# Designing a minibinder against a histidine kinase

The site on this histidine kinase from Negativicutes poses a problem of mixed chemistry. Methionine, proline and phenylalanine offer nonpolar surface, but they lie among threonines and charged side chains. A binder has to cover the greasy parts without leaving buried polar groups short of partners.

Target sequence: MDFEKDELQTQILDNMPYGVYCLDPTRTIKYWSKGAEMISGYSAEEMIGRHCYENWLDHIDNQGVHLCKTMCPMTATMFDGKPRKAKVWLKAKNGARVPVLVQTAPLYQDSKIVGAIEYFYQIEDL

Starting minibinder, 91 residues: ENYFGIDEETEKEYKKAVRKYSKKNKISFEGKSLFFFLLLGAKNGKKNILIDFLKTYPKKVQKETFELFEKTIKDKKLRKEYKKIKKEVLQ

Modelled complex:
């Protein structure tokens, strides 16, 4: 069984339980995975092309700080190349607060950072 | 402790600069946030993406951030990088 490389990568991403999205340096969402749709309630059609500073996800940390308008971990990763990990609460389309573990990574093109990637998955508050 | 894994030197520089500037001047929350990322990006040689990022902020916020940098950051290497960034953003 042979796949085109792009077909395989798409199936892997579409079947991940994790939400995945990417930002460019203008803070524009360039990719929104099927997992991101399922966890957040927002479709890729709604999110791609929007800016993270429009505060659709409204990430809040454990101190109640609204991260999308402040010290965003994706933006920090974009500028220093350091991956980050944090527990936050996102605001789903239906208004519910969903606890997630987020992980960030730099997005490279030609060995230069051109954006950032965020992975997230729903966790339980124990 | 550093919530986002920011190096302690950058965080200390940020806090010192903001505290010093705030004694005589008002600065918006957005201006402080943008100043932080300008400092972080300049220190890490990210001029090419910083320019695009800075342009997404209102011009008023950009000017607040530039004034804060100019009045508080004395490091010659950072100032050299900053001047290149500012020229590109304001053209």
């Amino acid at each position: 069984m042979d796949f085109e490389k792009d077909e395989l990568q798409t199936q892997i991403l579409d079947n991940m339980p994790y939400g995945v999205y990417c930002l460019d340096p203008t803070r524009t969402i360039k990719y929104w995975s099927k997992g991101a749709e399922m966890i957040s309630g927002y479709s890729a059609e709604e999110m791609i092309g929007r800016h993270c500073y429009e505060n659709w996800l409204d990430h809040i940390d454990n101190q109640g700080v609204h991260l999308c308008k402040t010290m965003c971990p994706m933006t920090a990763t974009m500028f220093d190349g350091k991956p980050r990990k944090a527990k936050v609460w996102l605001k789903a389309k239906n208004g519910a607060r969903v606890p997630v573990l987020v992980q960030t990574a730099p997005l490279y093109q030609d060995s230069k950072i051109v954006g950032a990637i965020e992975y997230f998955y729903q966790i339980e508050d124990l | 402790e550093n919530y986002f894994g920011i190096d302690e030197e950058t965080e200390k520089e940020y806090k010192k600069a903001v505290r010093k500037y705030s004694k005589k001047n008002k600065i918006s929350f957005e201006g402080k946030s943008l100043f932080f990322f300008l400092l972080l990006g300049a220190k890490n040689g990210k001029k090419n993406i910083l320019i695009d990022f800075l342009k997404t902020y209102p011009k008023k916020v950009q000017k607040e951030t530039f004034e804060l940098f100019e009045k508080t950051i004395k490091d010659k290497k950072l100032r050299k990088e900053y001047k290149k960034i500012k020229k590109e953003v304001l053209q």

All structures and binding changes here are computed predictions, not experimental observations.

At the start, the binder's second helix lies across target Met71, Ala76 and Phe79, and its third reaches target Pro25, Arg27 and Phe79. Each design is built on, and compared with, the baseline, meaning the best design so far. Residues belong to the binder unless marked as the target's.

## p.Asp7Asn + p.Phe37Tyr + p.Asp52Glu

What follows from removing a charge, adding a hydroxyl and lengthening an acid?

Result: Predicted affinity falls sharply. Phe37 packs against target Met71, Thr75, Ala76 and Phe79 in the baseline, while Asp7 only grazes target Lys82, and Asp52 target Pro25 and Thr26. The variant has no reliable binding position, so no mutation can be singled out.

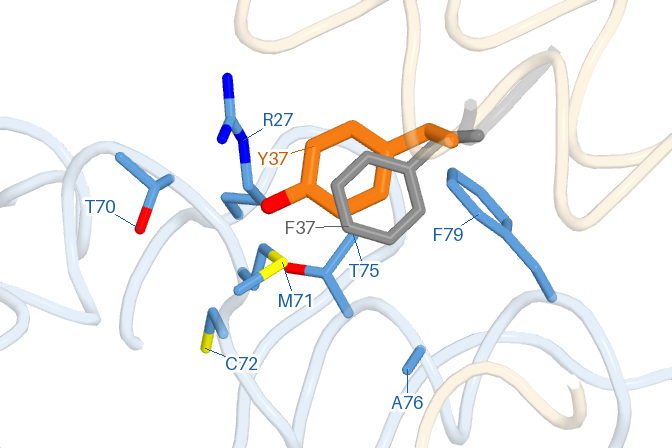
The p.Phe37Tyr mutation near target Met71, Thr75, Ala76 and Phe79, with the old side chain gray, the new one orange and target residues blue. Each close-up shows one of several predicted models, with close polar atoms joined by dashes; the text follows the consensus of the predictions, so the two can differ.

## p.Phe4Tyr + p.Ile6Trp + p.Phe53Arg

How do larger loop side chains and a new charge in helix 3 fare?

Result: The design is predicted to bind far more weakly, and its placement is uncertain. Baseline Phe4 rests on target Leu67 and Pro73, Ile6 brushes target Arg84, and Phe53 covers target Arg27, Thr75 and Phe79. Arginine at 53 might repel target Arg27, though the loop mutations could also contribute.

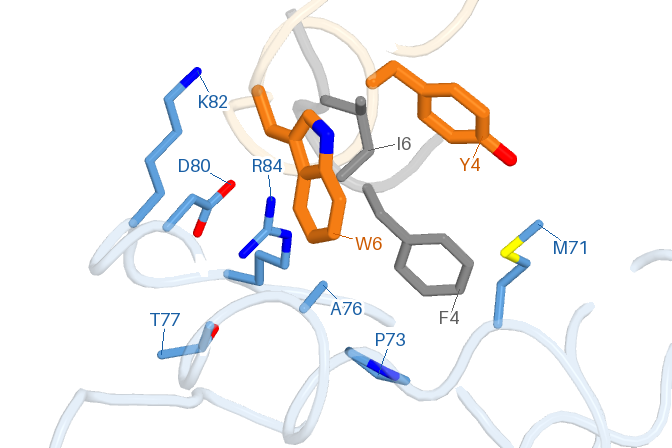
The p.Phe4Tyr + p.Ile6Trp mutations, overlaid on the baseline pose, near target Met71, Pro73 and Arg84.

## p.Phe36Tyr + p.Leu50Val

What do a hydroxyl in helix 2 and a shorter side chain in helix 3 do?

Result: The pair is expected to reduce affinity greatly, leaving no dependable pose. In the baseline, Phe36 meets target Met71 and Leu50 meets target Phe79. Tyrosine adds polarity and valine has less reach, so either could disturb these nonpolar contacts.

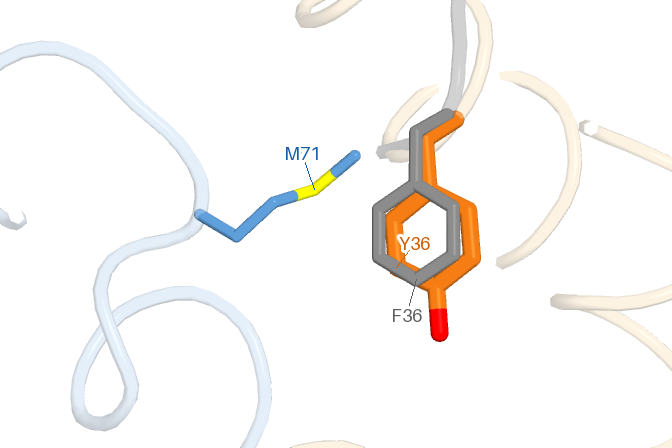
The p.Phe36Tyr mutation, overlaid on the baseline pose, beside target Met71.

## p.Leu40Ala + p.Asp52Trp + p.Thr56Asp

What happens when bulk and charge are redistributed?

Result: Predicted affinity falls steeply, and the complex cannot be placed with confidence. Alanine probably cannot match Leu40's reach to target Ala76, Phe79 and Asp80. The design also puts a large ring at marginal position 52 and replaces Thr56, which touches target Thr26 and hydrogen-bonds to target Arg27. These effects cannot be separated.

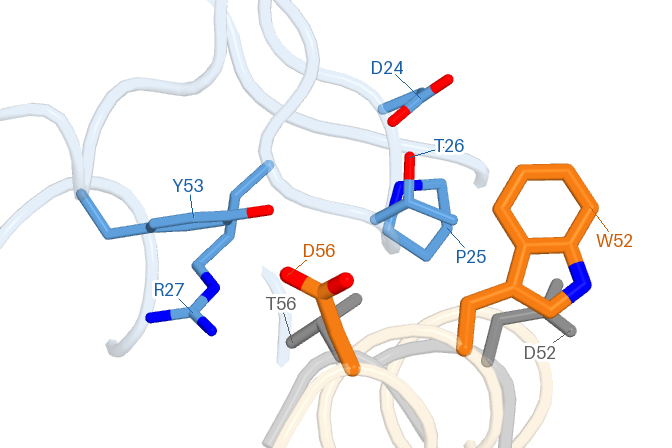
The p.Asp52Trp + p.Thr56Asp mutations, overlaid on the baseline pose, near target Pro25, Thr26 and Arg27.

## p.Tyr57Leu

How does leucine compare with tyrosine in the loop after helix 3?

Result: This mutation alone is expected to reduce affinity severely. Tyr57 both lies against target Arg27 and hydrogen-bonds to it, whereas the variant has no trustworthy pose. An aromatic face suits arginine's flat, charged end, and leucine offers neither ring nor hydroxyl, which plausibly explains the loss.

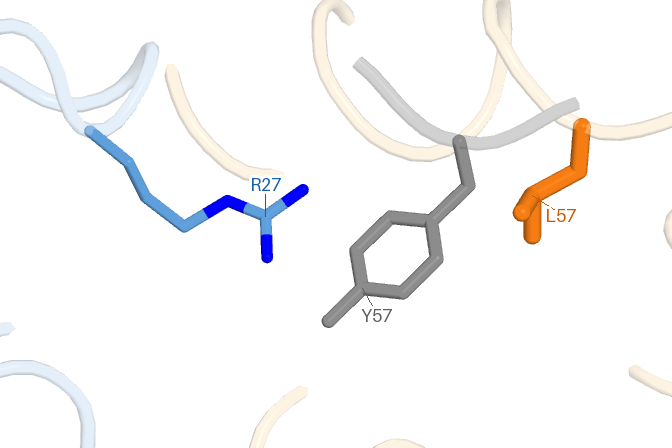
The p.Tyr57Leu mutation, overlaid on the baseline pose, beside target Arg27.

## p.Phe4Leu + p.Ile6Val + p.Asp52Pro

What comes of smaller loop side chains and a proline in helix 3?

Result: Predicted affinity rises, and this design becomes the baseline. Leu4 keeps target Pro73, trades target Leu67 for Met71, and hydrogen-bonds through its backbone to target Arg84. Tyr3 now reaches target Met71 too, while Val6 stays peripheral. Pro52 settles against target Pro25, which aspartate only skimmed. A better-seated loop and a nonpolar partner for that proline may both help.

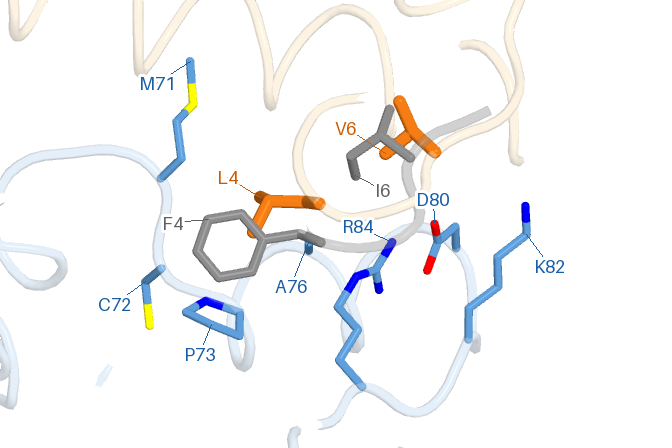
The p.Phe4Leu + p.Ile6Val mutations near target Met71, Pro73 and Arg84.

## p.Leu34Ala

What does trimming a leucine in helix 2 do?

Result: The design is predicted to bind more tightly, so Ala34 is carried forward. Neither side chain makes lasting contact with the target, and the contacts do not explain the gain. An indirect effect on the binder's helix packing is possible.

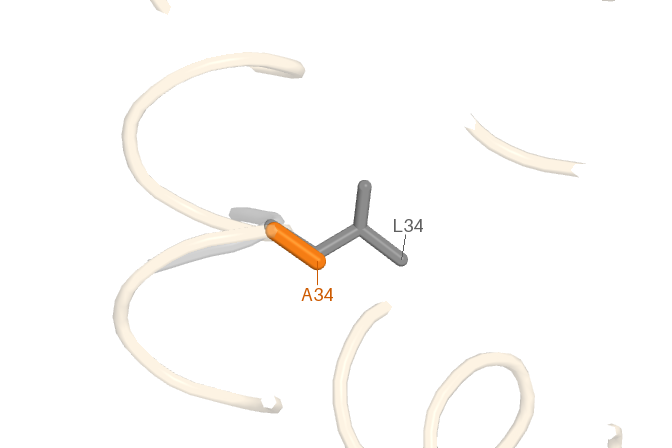
The p.Leu34Ala mutation, with no target residue close enough to be drawn.

## p.Tyr14Val + p.Glu30Trp + p.Leu40His

How does removing a ring from helix 1 while adding rings to helix 2 play out?

Result: A large fall in affinity is predicted, with no convincing pose. Baseline Tyr14 lies on target Met71, Leu40 spans target Ala76, Phe79 and Asp80, and Glu30 has no steady partner. Valine may be too short, or histidine too polar, to preserve that packing.

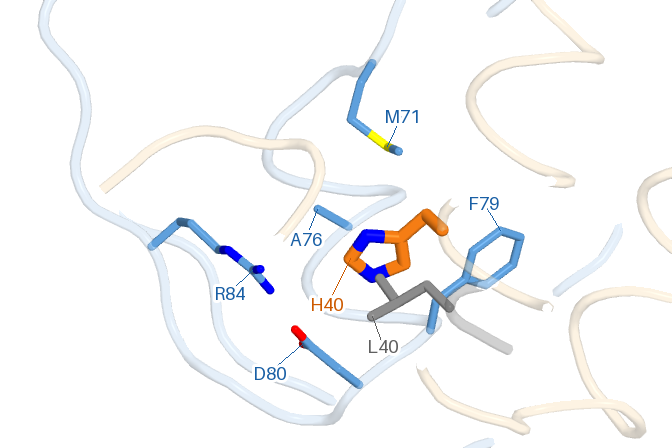
The p.Leu40His mutation near target Ala76, Phe79 and Asp80.

## p.Gly5Asp + p.Val6Lys + p.Leu50Trp

What is the effect of charges in the first loop and more bulk in helix 3?

Result: Predicted affinity falls heavily. Position 5 keeps only a glancing contact with target Arg84, and Lys6 loses valine's faint contacts with target Asp80 and Arg84. Trp50 still meets target Phe79. Lys46 gains target Asp80 and Ile113, and Asn48 hydrogen-bonds to that isoleucine's backbone. Added contacts evidently need not mean a better fit, and the cause of the loss remains unclear.

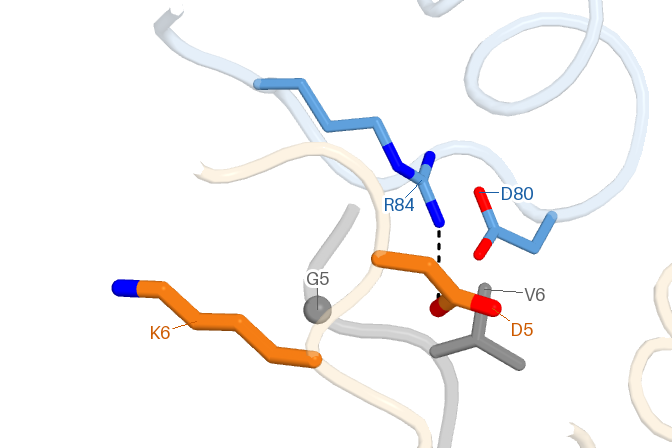
The p.Gly5Asp + p.Val6Lys mutations near target Asp80 and Arg84.

## p.Phe37Tyr

What does this hydroxyl do on its own?

Result: Predicted affinity is essentially unchanged, and the baseline keeps Phe37. Tyrosine retains target Thr75, Ala76 and Phe79, loses target Met71, and hydrogen-bonds to the backbone of target Cys72. The new bond may offset the lost packing. This suggests that the first design suffered from its other mutations or their combination, although the baseline has since changed.

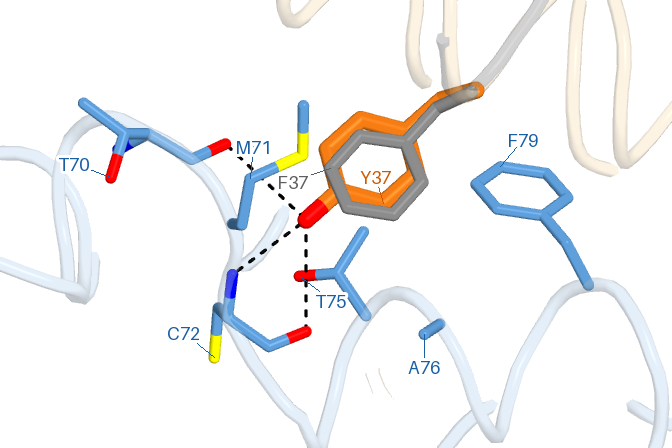
The p.Phe37Tyr mutation near target Cys72, Thr75, Ala76 and Phe79.

## p.Glu30His + p.Phe36Leu + p.Phe53Val

What happens when phenylalanines become aliphatic and a glutamate becomes histidine?

Result: Much weaker binding is predicted, and the pose is unresolved. Glu30 has no stable target contact, but Phe36 covers target Met71 and Phe53 covers target Arg27, Thr75 and Phe79. Losing those broad rings is a plausible cause, though neither is tested alone.

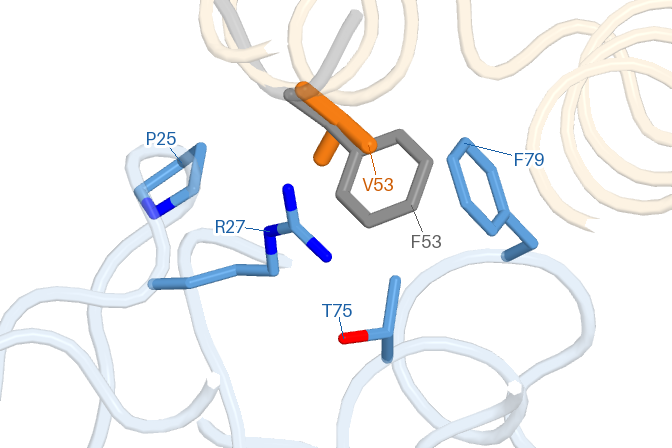
The p.Phe53Val mutation near target Arg27, Thr75 and Phe79.

## p.Ile49Trp + p.Thr56Leu + p.Tyr57Trp

How do larger side chains fare in and just after helix 3?

Result: They are expected to reduce affinity drastically, and no credible pose emerges. Baseline Ile49 nestles among target Pro25, Met78, Phe79 and Ile113, where tryptophan may not fit. Leucine cannot reproduce a hydrogen bond from Thr56's hydroxyl to target Arg27, and Tyr57's packing on that arginine is also put at risk.

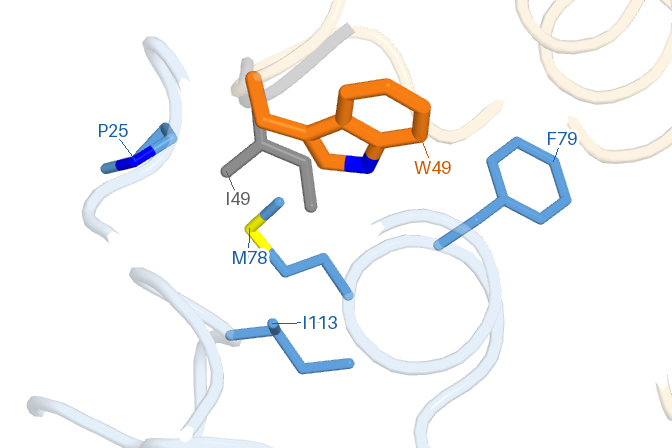
The p.Ile49Trp mutation near target Pro25, Met78, Phe79 and Ile113.

## p.Lys46His + p.Leu50Gln

What follows from a histidine in the loop before helix 3 and an amide within that helix?

Result: Predicted affinity falls substantially. His46 keeps lysine's contact with target Phe79 and adds target Asp80 and Ile113, while Asn48 hydrogen-bonds to the backbone of the latter. Gln50, however, only skims target Phe79, on which leucine rests. Losing that nonpolar cover may outweigh the additions.

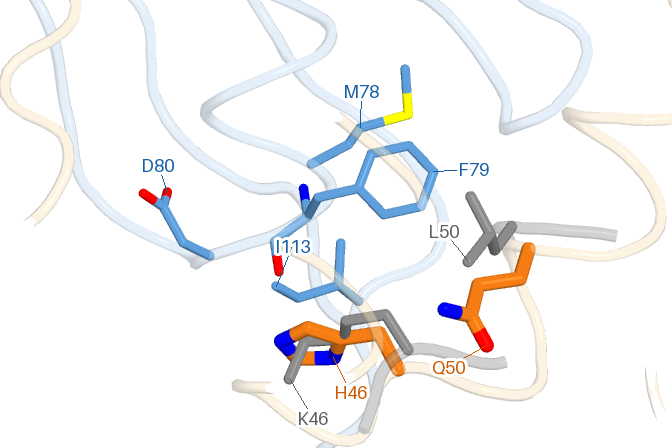
The p.Lys46His + p.Leu50Gln mutations near target Phe79, Asp80 and Ile113.

## p.Ser33Ile

What does exchanging a small polar side chain for a greasy one do in helix 2?

Result: The design is predicted to bind more weakly. Ser33 hydrogen-bonds to the backbone of target Thr70, whereas isoleucine simply packs against target Thr70 and Met71. The hydrogen bond appears to be worth more than the extra nonpolar surface.

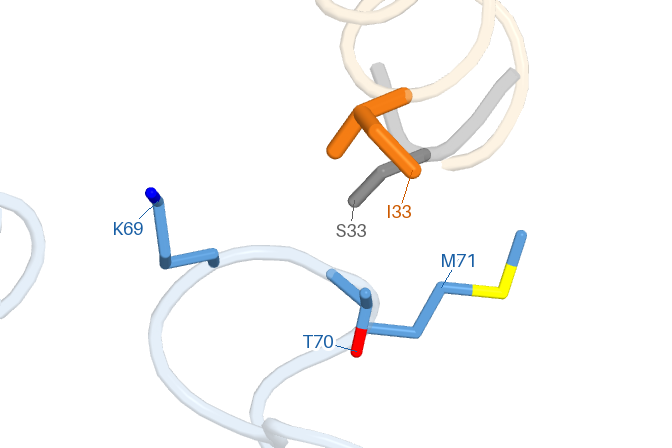
The p.Ser33Ile mutation near target Thr70 and Met71.

## p.Phe29Glu + p.Ile49Leu

What comes of an acid in helix 2 and an isomer swap in helix 3?

Result: The pair is expected to enhance affinity and enters the baseline. Position 29 has no persistent target contact before or after. Leu49 touches the same target residues as isoleucine: Pro25, Met78, Phe79 and Ile113. Its branching might fit better, or Glu29 might act indirectly, but the contacts cannot decide this.

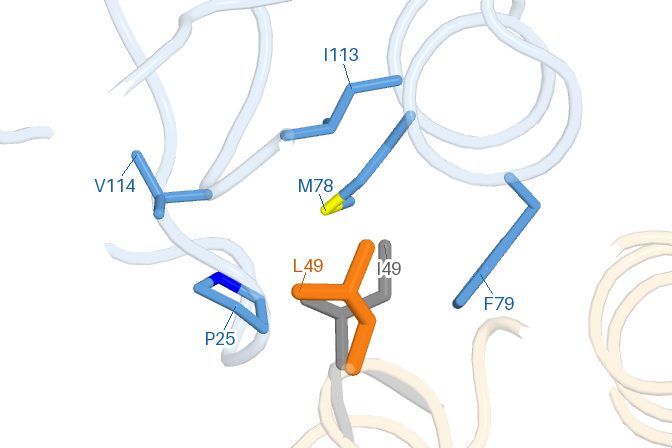
The p.Ile49Leu mutation near target Pro25, Met78, Phe79 and Ile113.

## p.Leu49Gln + p.Thr56Gln

How do glutamines fare at these helix 3 positions?

Result: Predicted affinity falls sharply, with no well-defined pose. Gln49 would bring a polar amide to the nonpolar patch of target Pro25, Met78, Phe79 and Ile113. Gln56 may be too long to mimic threonine, which touches target Thr26 and Tyr53 and hydrogen-bonds to target Arg27. Either could be responsible.

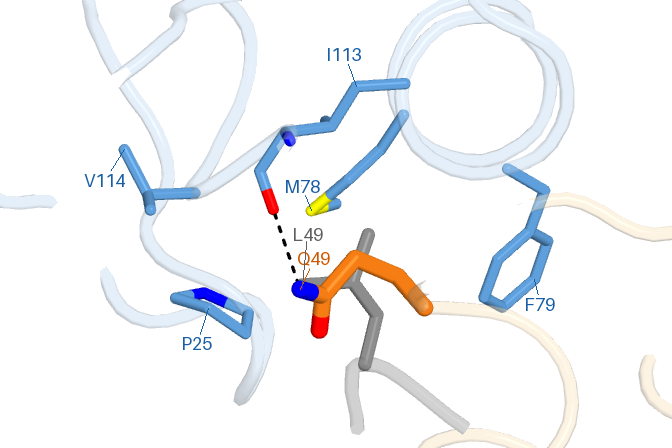
The p.Leu49Gln mutation near target Pro25, Met78, Phe79 and Ile113.

## The best design

The best design carries p.Phe4Leu + p.Ile6Val + p.Phe29Glu + p.Leu34Ala + p.Ile49Leu + p.Asp52Pro. It is predicted to bind far more tightly than the starting design, with a confidently modelled interface.

Final sequence: ENYLGVDEETEKEYKKAVRKYSKKNKISEEGKSAFFFLLLGAKNGKKNLLIPFLKTYPKKVQKETFELFEKTIKDKKLRKEYKKIKKEVLQ

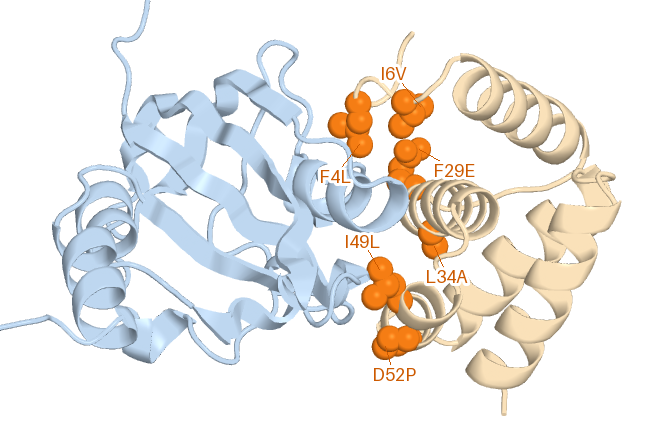
The final complex, with the target pale blue, the binder pale orange and side chains that differ from the start as orange spheres.

## What this target wants

The predictions favor nonpolar cover around target Phe79: an aromatic ring at 37 (phenylalanine or tyrosine), Phe53, and leucines at 40, 49 and 50, with Pro52 against target Pro25. Target Met71 is covered by Tyr3, Leu4, Tyr14, Phe36 and Phe37. Most of these preferences are tentative, because the positions change only in combination or not at all.

Single mutations give firmer support to Ser33, which hydrogen-bonds to the backbone of target Thr70, and Tyr57, which lies against target Arg27. Thr56 supplies a hydrogen bond to that arginine. Away from the interface, alanine is favored over leucine at 34.

The predictions argue against isoleucine at 33 and leucine at 57. Less certainly, they disfavor polar or much larger side chains at 49 and 50, smaller or more polar ones at 40 and 53, and charges at 5 and 6. Matching shape and chemistry appears to count for more than adding contacts.